Interviewer: How does a nanobody cover a patch of aromatic side chains while accommodating the charges around it? That is the problem at this site on a PilZ domain-containing protein from Acidobacteriota.

The target sequence is: MNDSNSRATSEASQRPRSPRVPVEFDLQVEGKDIHGNAFNQSGKATKISRGGATIIVDVEMKLGSVVKLVPPFGSKLDAEVNGSWTDDLDGQRRIGVKLLNADGWFAD

The starting nanobody is: EVQLVESGGGLVQPGGSLRLSCAASGFPSGTYFIIGWVRRAPGKGEELVARLMTALGATSYADSVKGRFTISADISKNTAYLQMNSLRVEDTAVYYCAKVPLPPGLSGKTELYWGQGTLVTVSS

This is the structural model for those sequences.
């Protein structure tokens, strides 16, 4: 992956980003879809950091929605959807999420 | 053959300490995991007391044990630990280790493994 730090940006003085790890895992995602219908669907967490993830899950949701994430043997955690897209290479729907309280995700 | 074996349980007085171990076999050494310790007291449901994602070194704890229990791991030995300090009678339970192996860069089905449990009794 060459999403590079080589670009000159206004972020040149920024603190380091949270590290992302080269692992993925399945989780359940619970919430309401764009039509207001409740769902509980398996997704795959990717691009995982202490405060967020990209999740592959085939559900259309509006930005700002709150979903519950259920990681392996973990409690349900509230997360806010802050991105939604379909990847052109694999055709799979993704959401970006930010944990609203990272306790129980992977916060310290 | 994949196995998780807990050890280190026993009888201890209130205020005492115990260290639980969870050894995983049947995995390559150095495998990343999501590791959890879950307890079940008689007549009660399961409670996740601690979780660790070894790839991030990140931990979380139940409020009931925060400040008293510490989860850790030795990745080279595929072994996890739960250090339990300042033990209370209400910590009496069977403690189960749970692990999800996370091989680097490989995506497949997520598999969850459980140990058989180790009994911790806190009593005067």
């Amino acid at each position: 992956m060459n999403d590079s730090n080589s670009r000159a940006t206004s972020e040149a003085s920024q603190r380091p980003r949270s590290p992302r790890v080269p692992v993925e895992f399945d989780l359940q995602v619970e919430g309401k879809d764009i039509h207001g219908n409740a769902f509980n669907q398996s997704g795959k967490a990717t691009k995982i950091s202490r405060g967020g993830a990209t999740i592959i899950v085939d559900v259309e949701m509006k930005l700002g929605s709150v979903v519950k994430l259920v990681p392996p043997f973990g409690s349900k955690l509230d997360a806010e959807v802050n991105g939604s897209w379909t990847d052109d290479l694999d055709g799979q729907r993704r959401i970006g999420v930010k944990l609203l309280n990272a306790d129980g995700w992977f916060a310290d | 053959e994949v196995q998780l074996v807990e050890s280190g349980g026993g009888l201890v007085q209130p205020g005492g300490s115990l260290r639980l171990s969870c050894a995983a076999s049947g995995f390559p050494s150095g495998t990343y995991f999501i590791i959890g310790w879950v307890r079940r007291a008689p007549g009660k449901g399961e409670e996740l007391v601690a979780r660790l994602m070894t790839a991030l070194g990140a931990t979380s704890y139940a409020d009931s044990v925060k400040g008293r229990f510490t989860i850790s791991a030795d990745i080279s030995k595929n072994t996890a630990y739960l250090q339990m300090n300042s033990l209370r009678v209400e910590d009496t339970a069977v403690y189960y280790c749970a692990k999800v192996p996370l091989p680097p860069g490989l995506s497949g089905k997520t598999e969850l493994y459980w140990g058989q449990g180790t009994l911790v009794t806190v009593s005067s």

Designer: All structures and outcomes here come from computation, and none is measured. Numbering runs sequentially along each chain, without an antibody scheme. Each candidate is compared with the parent sequence, the best design so far, and its mutations carry forward only if it does better.

Interviewer: What happens with Leu56Tyr and Thr110Arg?

Designer: The pair is predicted to be strongly deleterious. In CDR2, Leu56 rests against target Val21 and Phe106; in CDR3, Thr110 hydrogen-bonds to target Asp26. Larger residues may crowd either spot, but the candidate has no reliable placement to inspect.

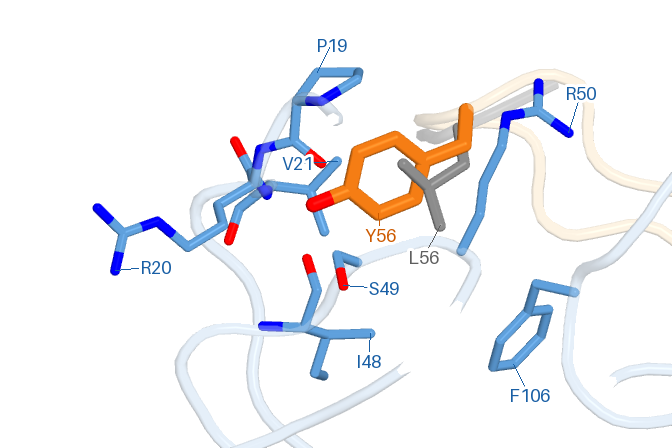
Leu56Tyr overlaid on the parent pose near target Val21, Arg50 and Phe106, with the old side chain gray, the new orange and target residues blue. The close-ups each come from a single predicted structure, whose polar contacts are dashed; the description keeps to bonds found in a majority of the models.

Interviewer: And Arg51Ile, in CDR2?

Designer: The modelled interface deteriorates sharply, leaving the binding mode uncertain. Arg51 lies against target Phe73 and hydrogen-bonds to the backbone of target Gly104 and Trp105. Isoleucine's side chain cannot donate those bonds, a likely cause.

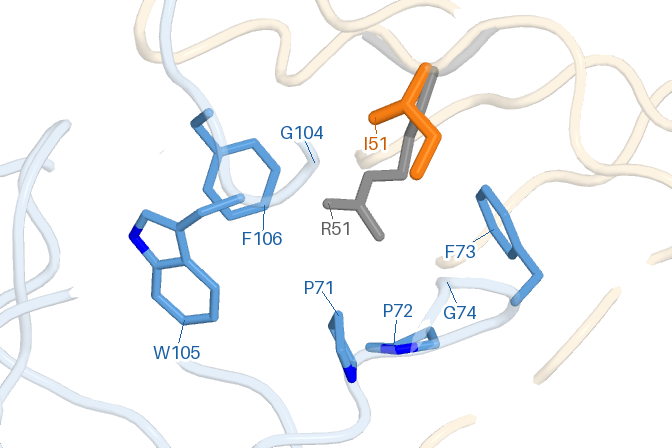
Arg51Ile overlaid on the parent pose near target Phe73, Gly104 and Trp105.

Interviewer: What about Ala58Val with Ser107Asp?

Designer: That is disfavored by the calculation. Ala58 in CDR2 touches target Phe106, while Ser107 in CDR3 has no steady partner. With two mutations and no dependable complex, I cannot assign blame.

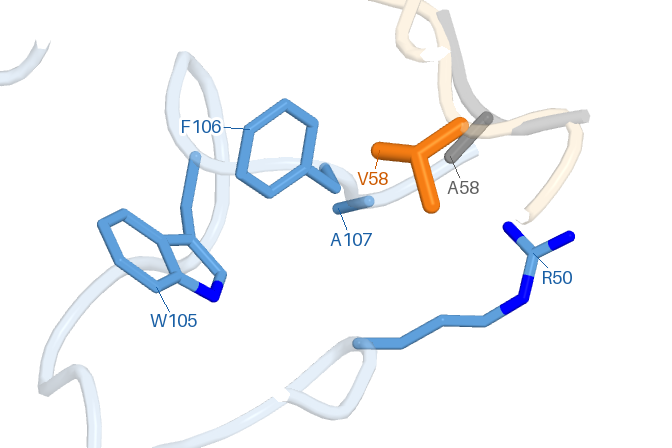
Ala58Val overlaid on the parent pose near target Trp105 and Phe106.

Interviewer: Ile34Glu with Gly108Lys?

Designer: This candidate is heavily disfavored and cannot be placed confidently. Ile34, in CDR1, sits among target Phe25, Pro72, Phe73 and Phe106, where burying a carboxylate is probably costly. Lysine might also disturb Gly108's backbone hydrogen bond to target Lys44.

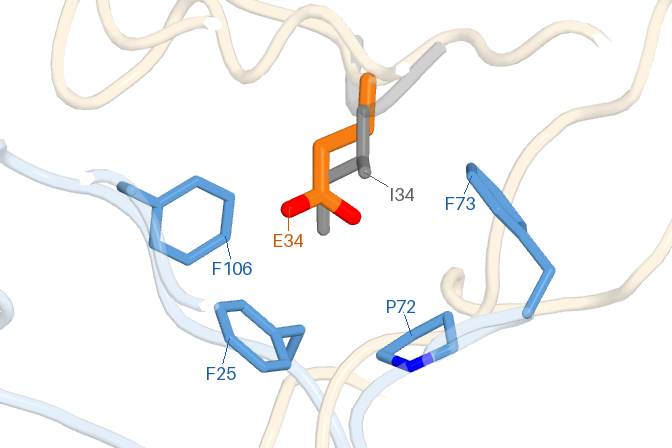
Ile34Glu overlaid on the parent pose among target Phe25, Pro72, Phe73 and Phe106.

Interviewer: How about Ile34Ala and Thr59Val?

Designer: They are predicted to be highly deleterious, with no trustworthy pose. Alanine may leave a gap in that hydrophobic cluster. Thr59 only grazes the target's C-terminal residues, though its share is not isolated.

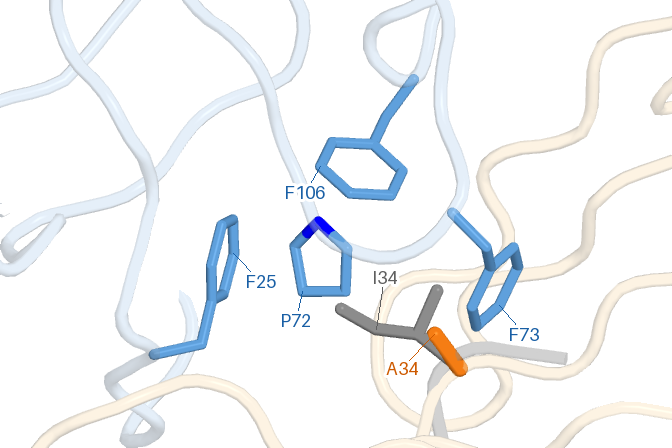
Ile34Ala overlaid on the parent pose near target Phe25 and Phe73.

Interviewer: And Ile34Leu alone?

Designer: The modelled interface deteriorates. Leucine meets the same four target residues, and binder Tyr32 gains a contact with target Val21, so the contacts do not explain it. Isoleucine's branching may simply fit better.

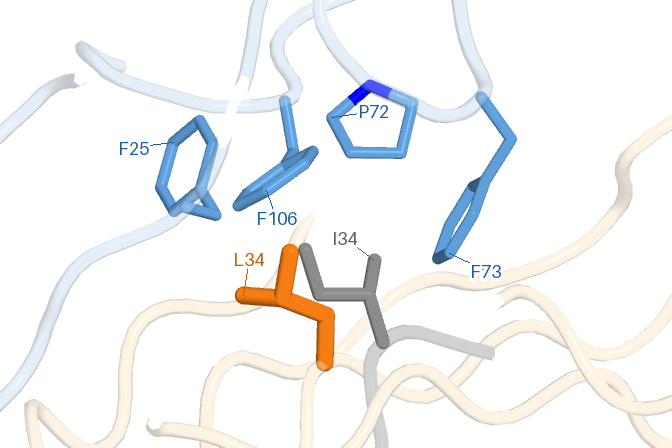
Ile34Leu among target Phe25, Pro72, Phe73 and Phe106.

Interviewer: What does Ser107Asp do by itself?

Designer: It is predicted to be deleterious, and the docking becomes uncertain. Serine has no stable target contact to lose; repulsion between aspartate and nearby target Glu24 is one possibility.

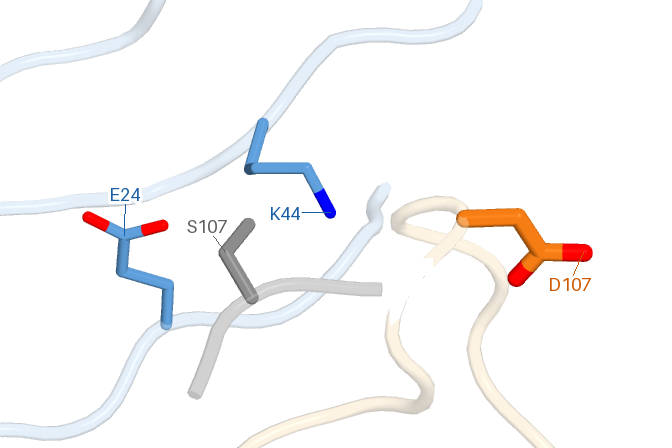
Ser107Asp overlaid on the parent pose near target Glu24 and Lys44.

Interviewer: Ile34Tyr together with Met53Trp?

Designer: The calculation strongly disfavors them and settles on no convincing complex. Both original residues touch target Phe106, so two bulky rings may overfill the space around it.

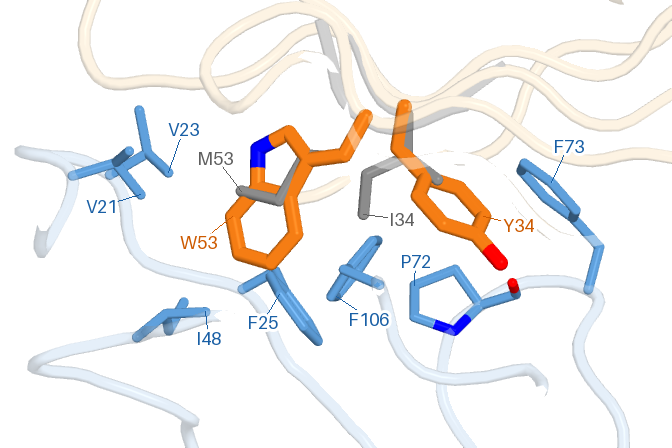
Ile34Tyr and Met53Trp overlaid on the parent pose near target Phe25, Phe73 and Phe106.

Interviewer: What about Thr110Ala?

Designer: It is disfavored, with an unreliable pose. Thr110 engages target Asp26 through both backbone and side chain. Alanine lacks the hydroxyl, which suggests that the side-chain hydrogen bonds matter.

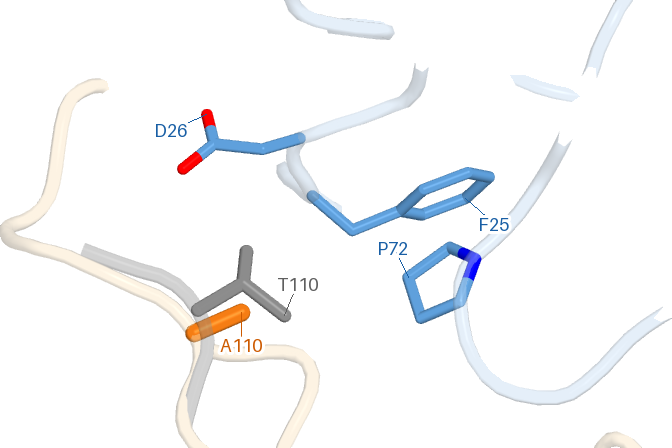
Thr110Ala beside target Phe25, Asp26 and Pro72.

Interviewer: Ala58Leu with Pro103Arg?

Designer: The modelled interface improves greatly, and this becomes the parent sequence. Where alanine reaches only target Phe106, Leu58 also covers target Arg50 and Trp105. In CDR3, Pro103 has no steady contact, whereas Arg103 forms a backbone-to-backbone hydrogen bond with target Glu24, perhaps because replacing proline frees an amide NH.

Binder Arg51 also gains a salt bridge to target Asp108, although contacts from Ile34 to target Phe25 and framework Leu48 to target Phe73 disappear. Either mutation, or both, could drive the gain.

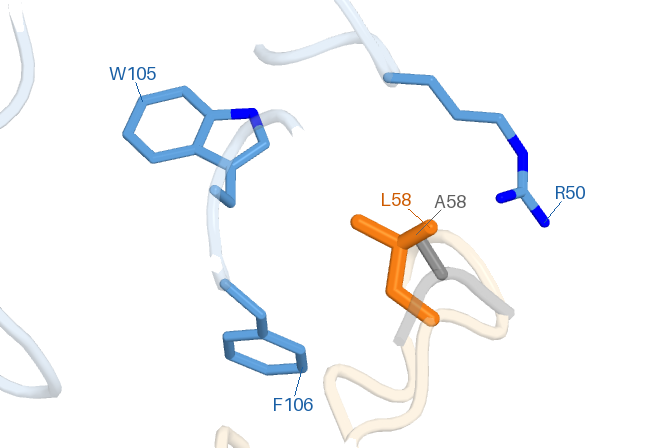
Ala58Leu beside target Arg50, Trp105 and Phe106.

Interviewer: On that parent sequence, what does Pro101Leu do?

Designer: It is predicted to be strongly deleterious. Either residue only brushes target Glu24, but neighboring Leu102 loses its backbone hydrogen bond to that glutamate. The proline may hold CDR3 in shape.

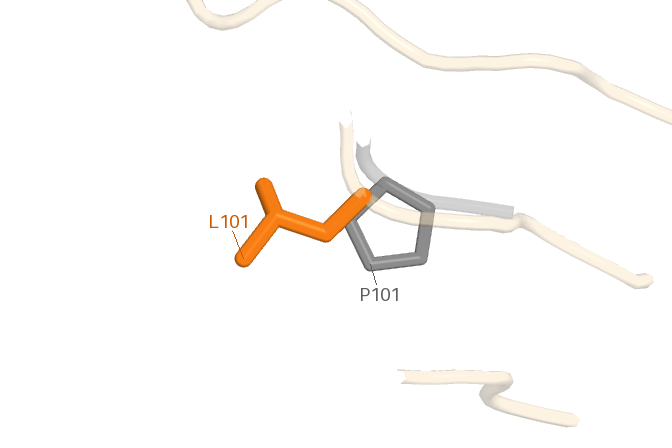
Pro101Leu, with no target residue close enough to draw.

Interviewer: And Pro104Lys?

Designer: That is predicted to be neutral, so proline stays. Both residues lean on target Glu24, and the added positive charge yields no salt bridge.

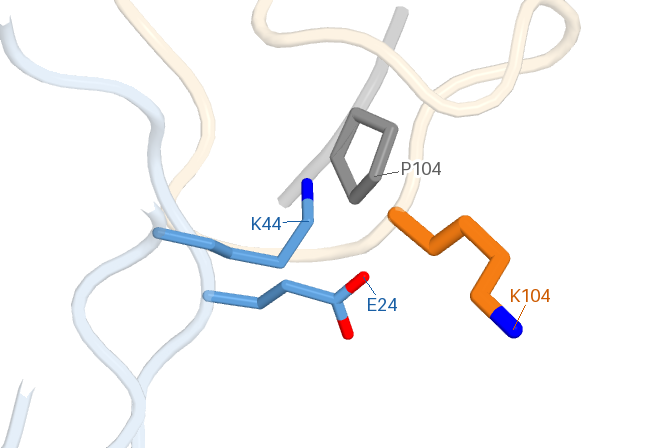
Pro104Lys near target Glu24 and Lys44.

Interviewer: Pro104Tyr with Lys109Asn?

Designer: The calculation disfavors the pair. Tyrosine trades proline's contact with target Glu24 for one with Pro22, while binder position 109 still just skims target Asp26. That shift may be the cost, but the two effects are not separated.

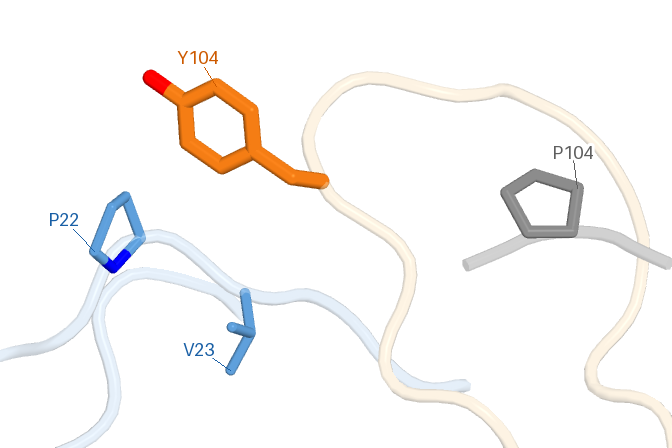
Pro104Tyr near target Pro22 and Val23, with the parent overlaid on the new pose.

Interviewer: How does Leu56Lys fare?

Designer: The modelled interface deteriorates severely, leaving no credible arrangement. In this parent sequence, Leu56 nestles against target Ile48 and Ser49, and its backbone hydrogen-bonds to target Arg50. Lysine probably packs less well and brings like charge near that arginine.

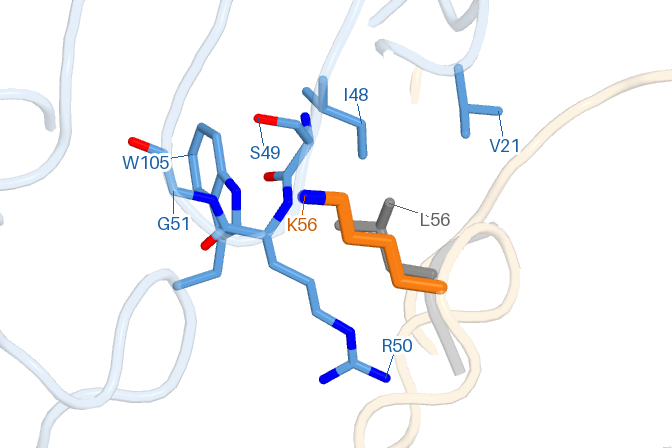
Leu56Lys overlaid on the parent pose near target Ile48, Ser49 and Arg50.

Interviewer: What about Thr110Asp?

Designer: It is predicted to be beneficial and joins the parent sequence. Aspartate keeps threonine's packing against target Phe25 and Asp26 and the hydrogen bonds involving backbone, while adding a salt bridge to target Lys44. That bridge plausibly outweighs losing the side-chain bond to Asp26 and sitting near its negative charge. Binder Ile34 and Leu48 also regain their lost contacts, though a few others drop away.

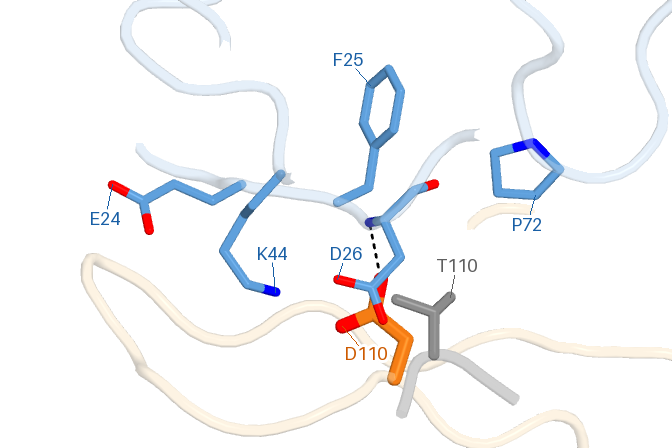
Thr110Asp beside target Phe25, Asp26 and Lys44.

Interviewer: Ala55Val with Pro101Leu?

Designer: They are strongly disfavored, and the binder's position becomes unclear. Ala55 in CDR2 fits against target Val21 and Val23, where extra bulk may clash. Pro101 makes no lasting target contact, but its replacement is already damaging alone, so valine need not be responsible.

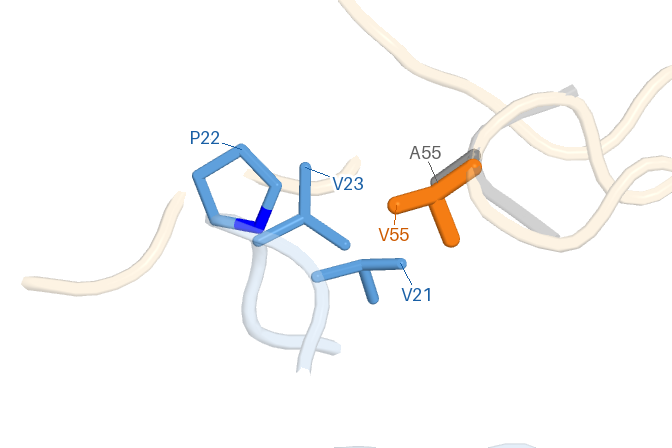
Ala55Val overlaid on the parent pose near target Val21, Pro22 and Val23.

Interviewer: Which design comes out best overall?

Designer: The one carrying Ala58Leu, Pro103Arg and Thr110Asp. It is strongly favored over the start, with moderate confidence in its predicted interface.

Its sequence is: EVQLVESGGGLVQPGGSLRLSCAASGFPSGTYFIIGWVRRAPGKGEELVARLMTALGLTSYADSVKGRFTISADISKNTAYLQMNSLRVEDTAVYYCAKVPLRPGLSGKDELYWGQGTLVTVSS

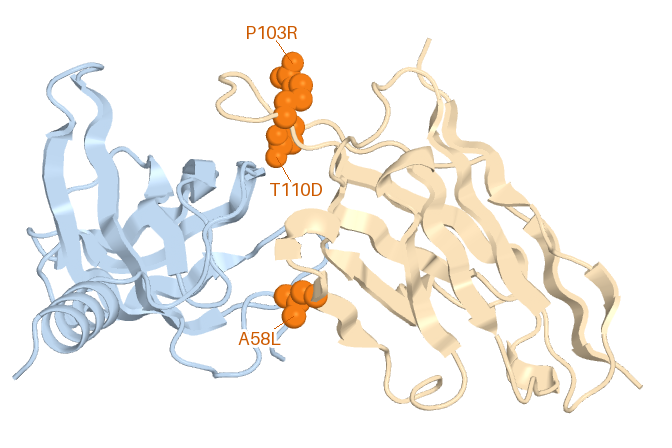
The whole complex, with the target pale blue, the binder pale orange, and the Ala58Leu, Pro103Arg and Thr110Asp side chains as orange spheres.

Interviewer: So what does this target want from a binder?

Designer: The predictions favor closely fitted hydrophobic side chains over target Phe25, Phe73, Trp105 and Phe106, supplied by binder Ile34, Met53 and Leu58, with Val100 and Leu112 helping to cover Phe73. Around that patch, they favor binder Leu56 beside target Arg50, Arg51 bonding to target backbone and Asp108, and Asp110 keeping its hydrogen bonds while reaching target Lys44. In CDR3, they favor keeping Pro101, and they support Arg103 only as a pair with Leu58.

They argue against changing the shape of binder Ile34, putting lysine at 56 or aspartate at 107, and stripping the hydrogen-bonding side chains from 51 or 110.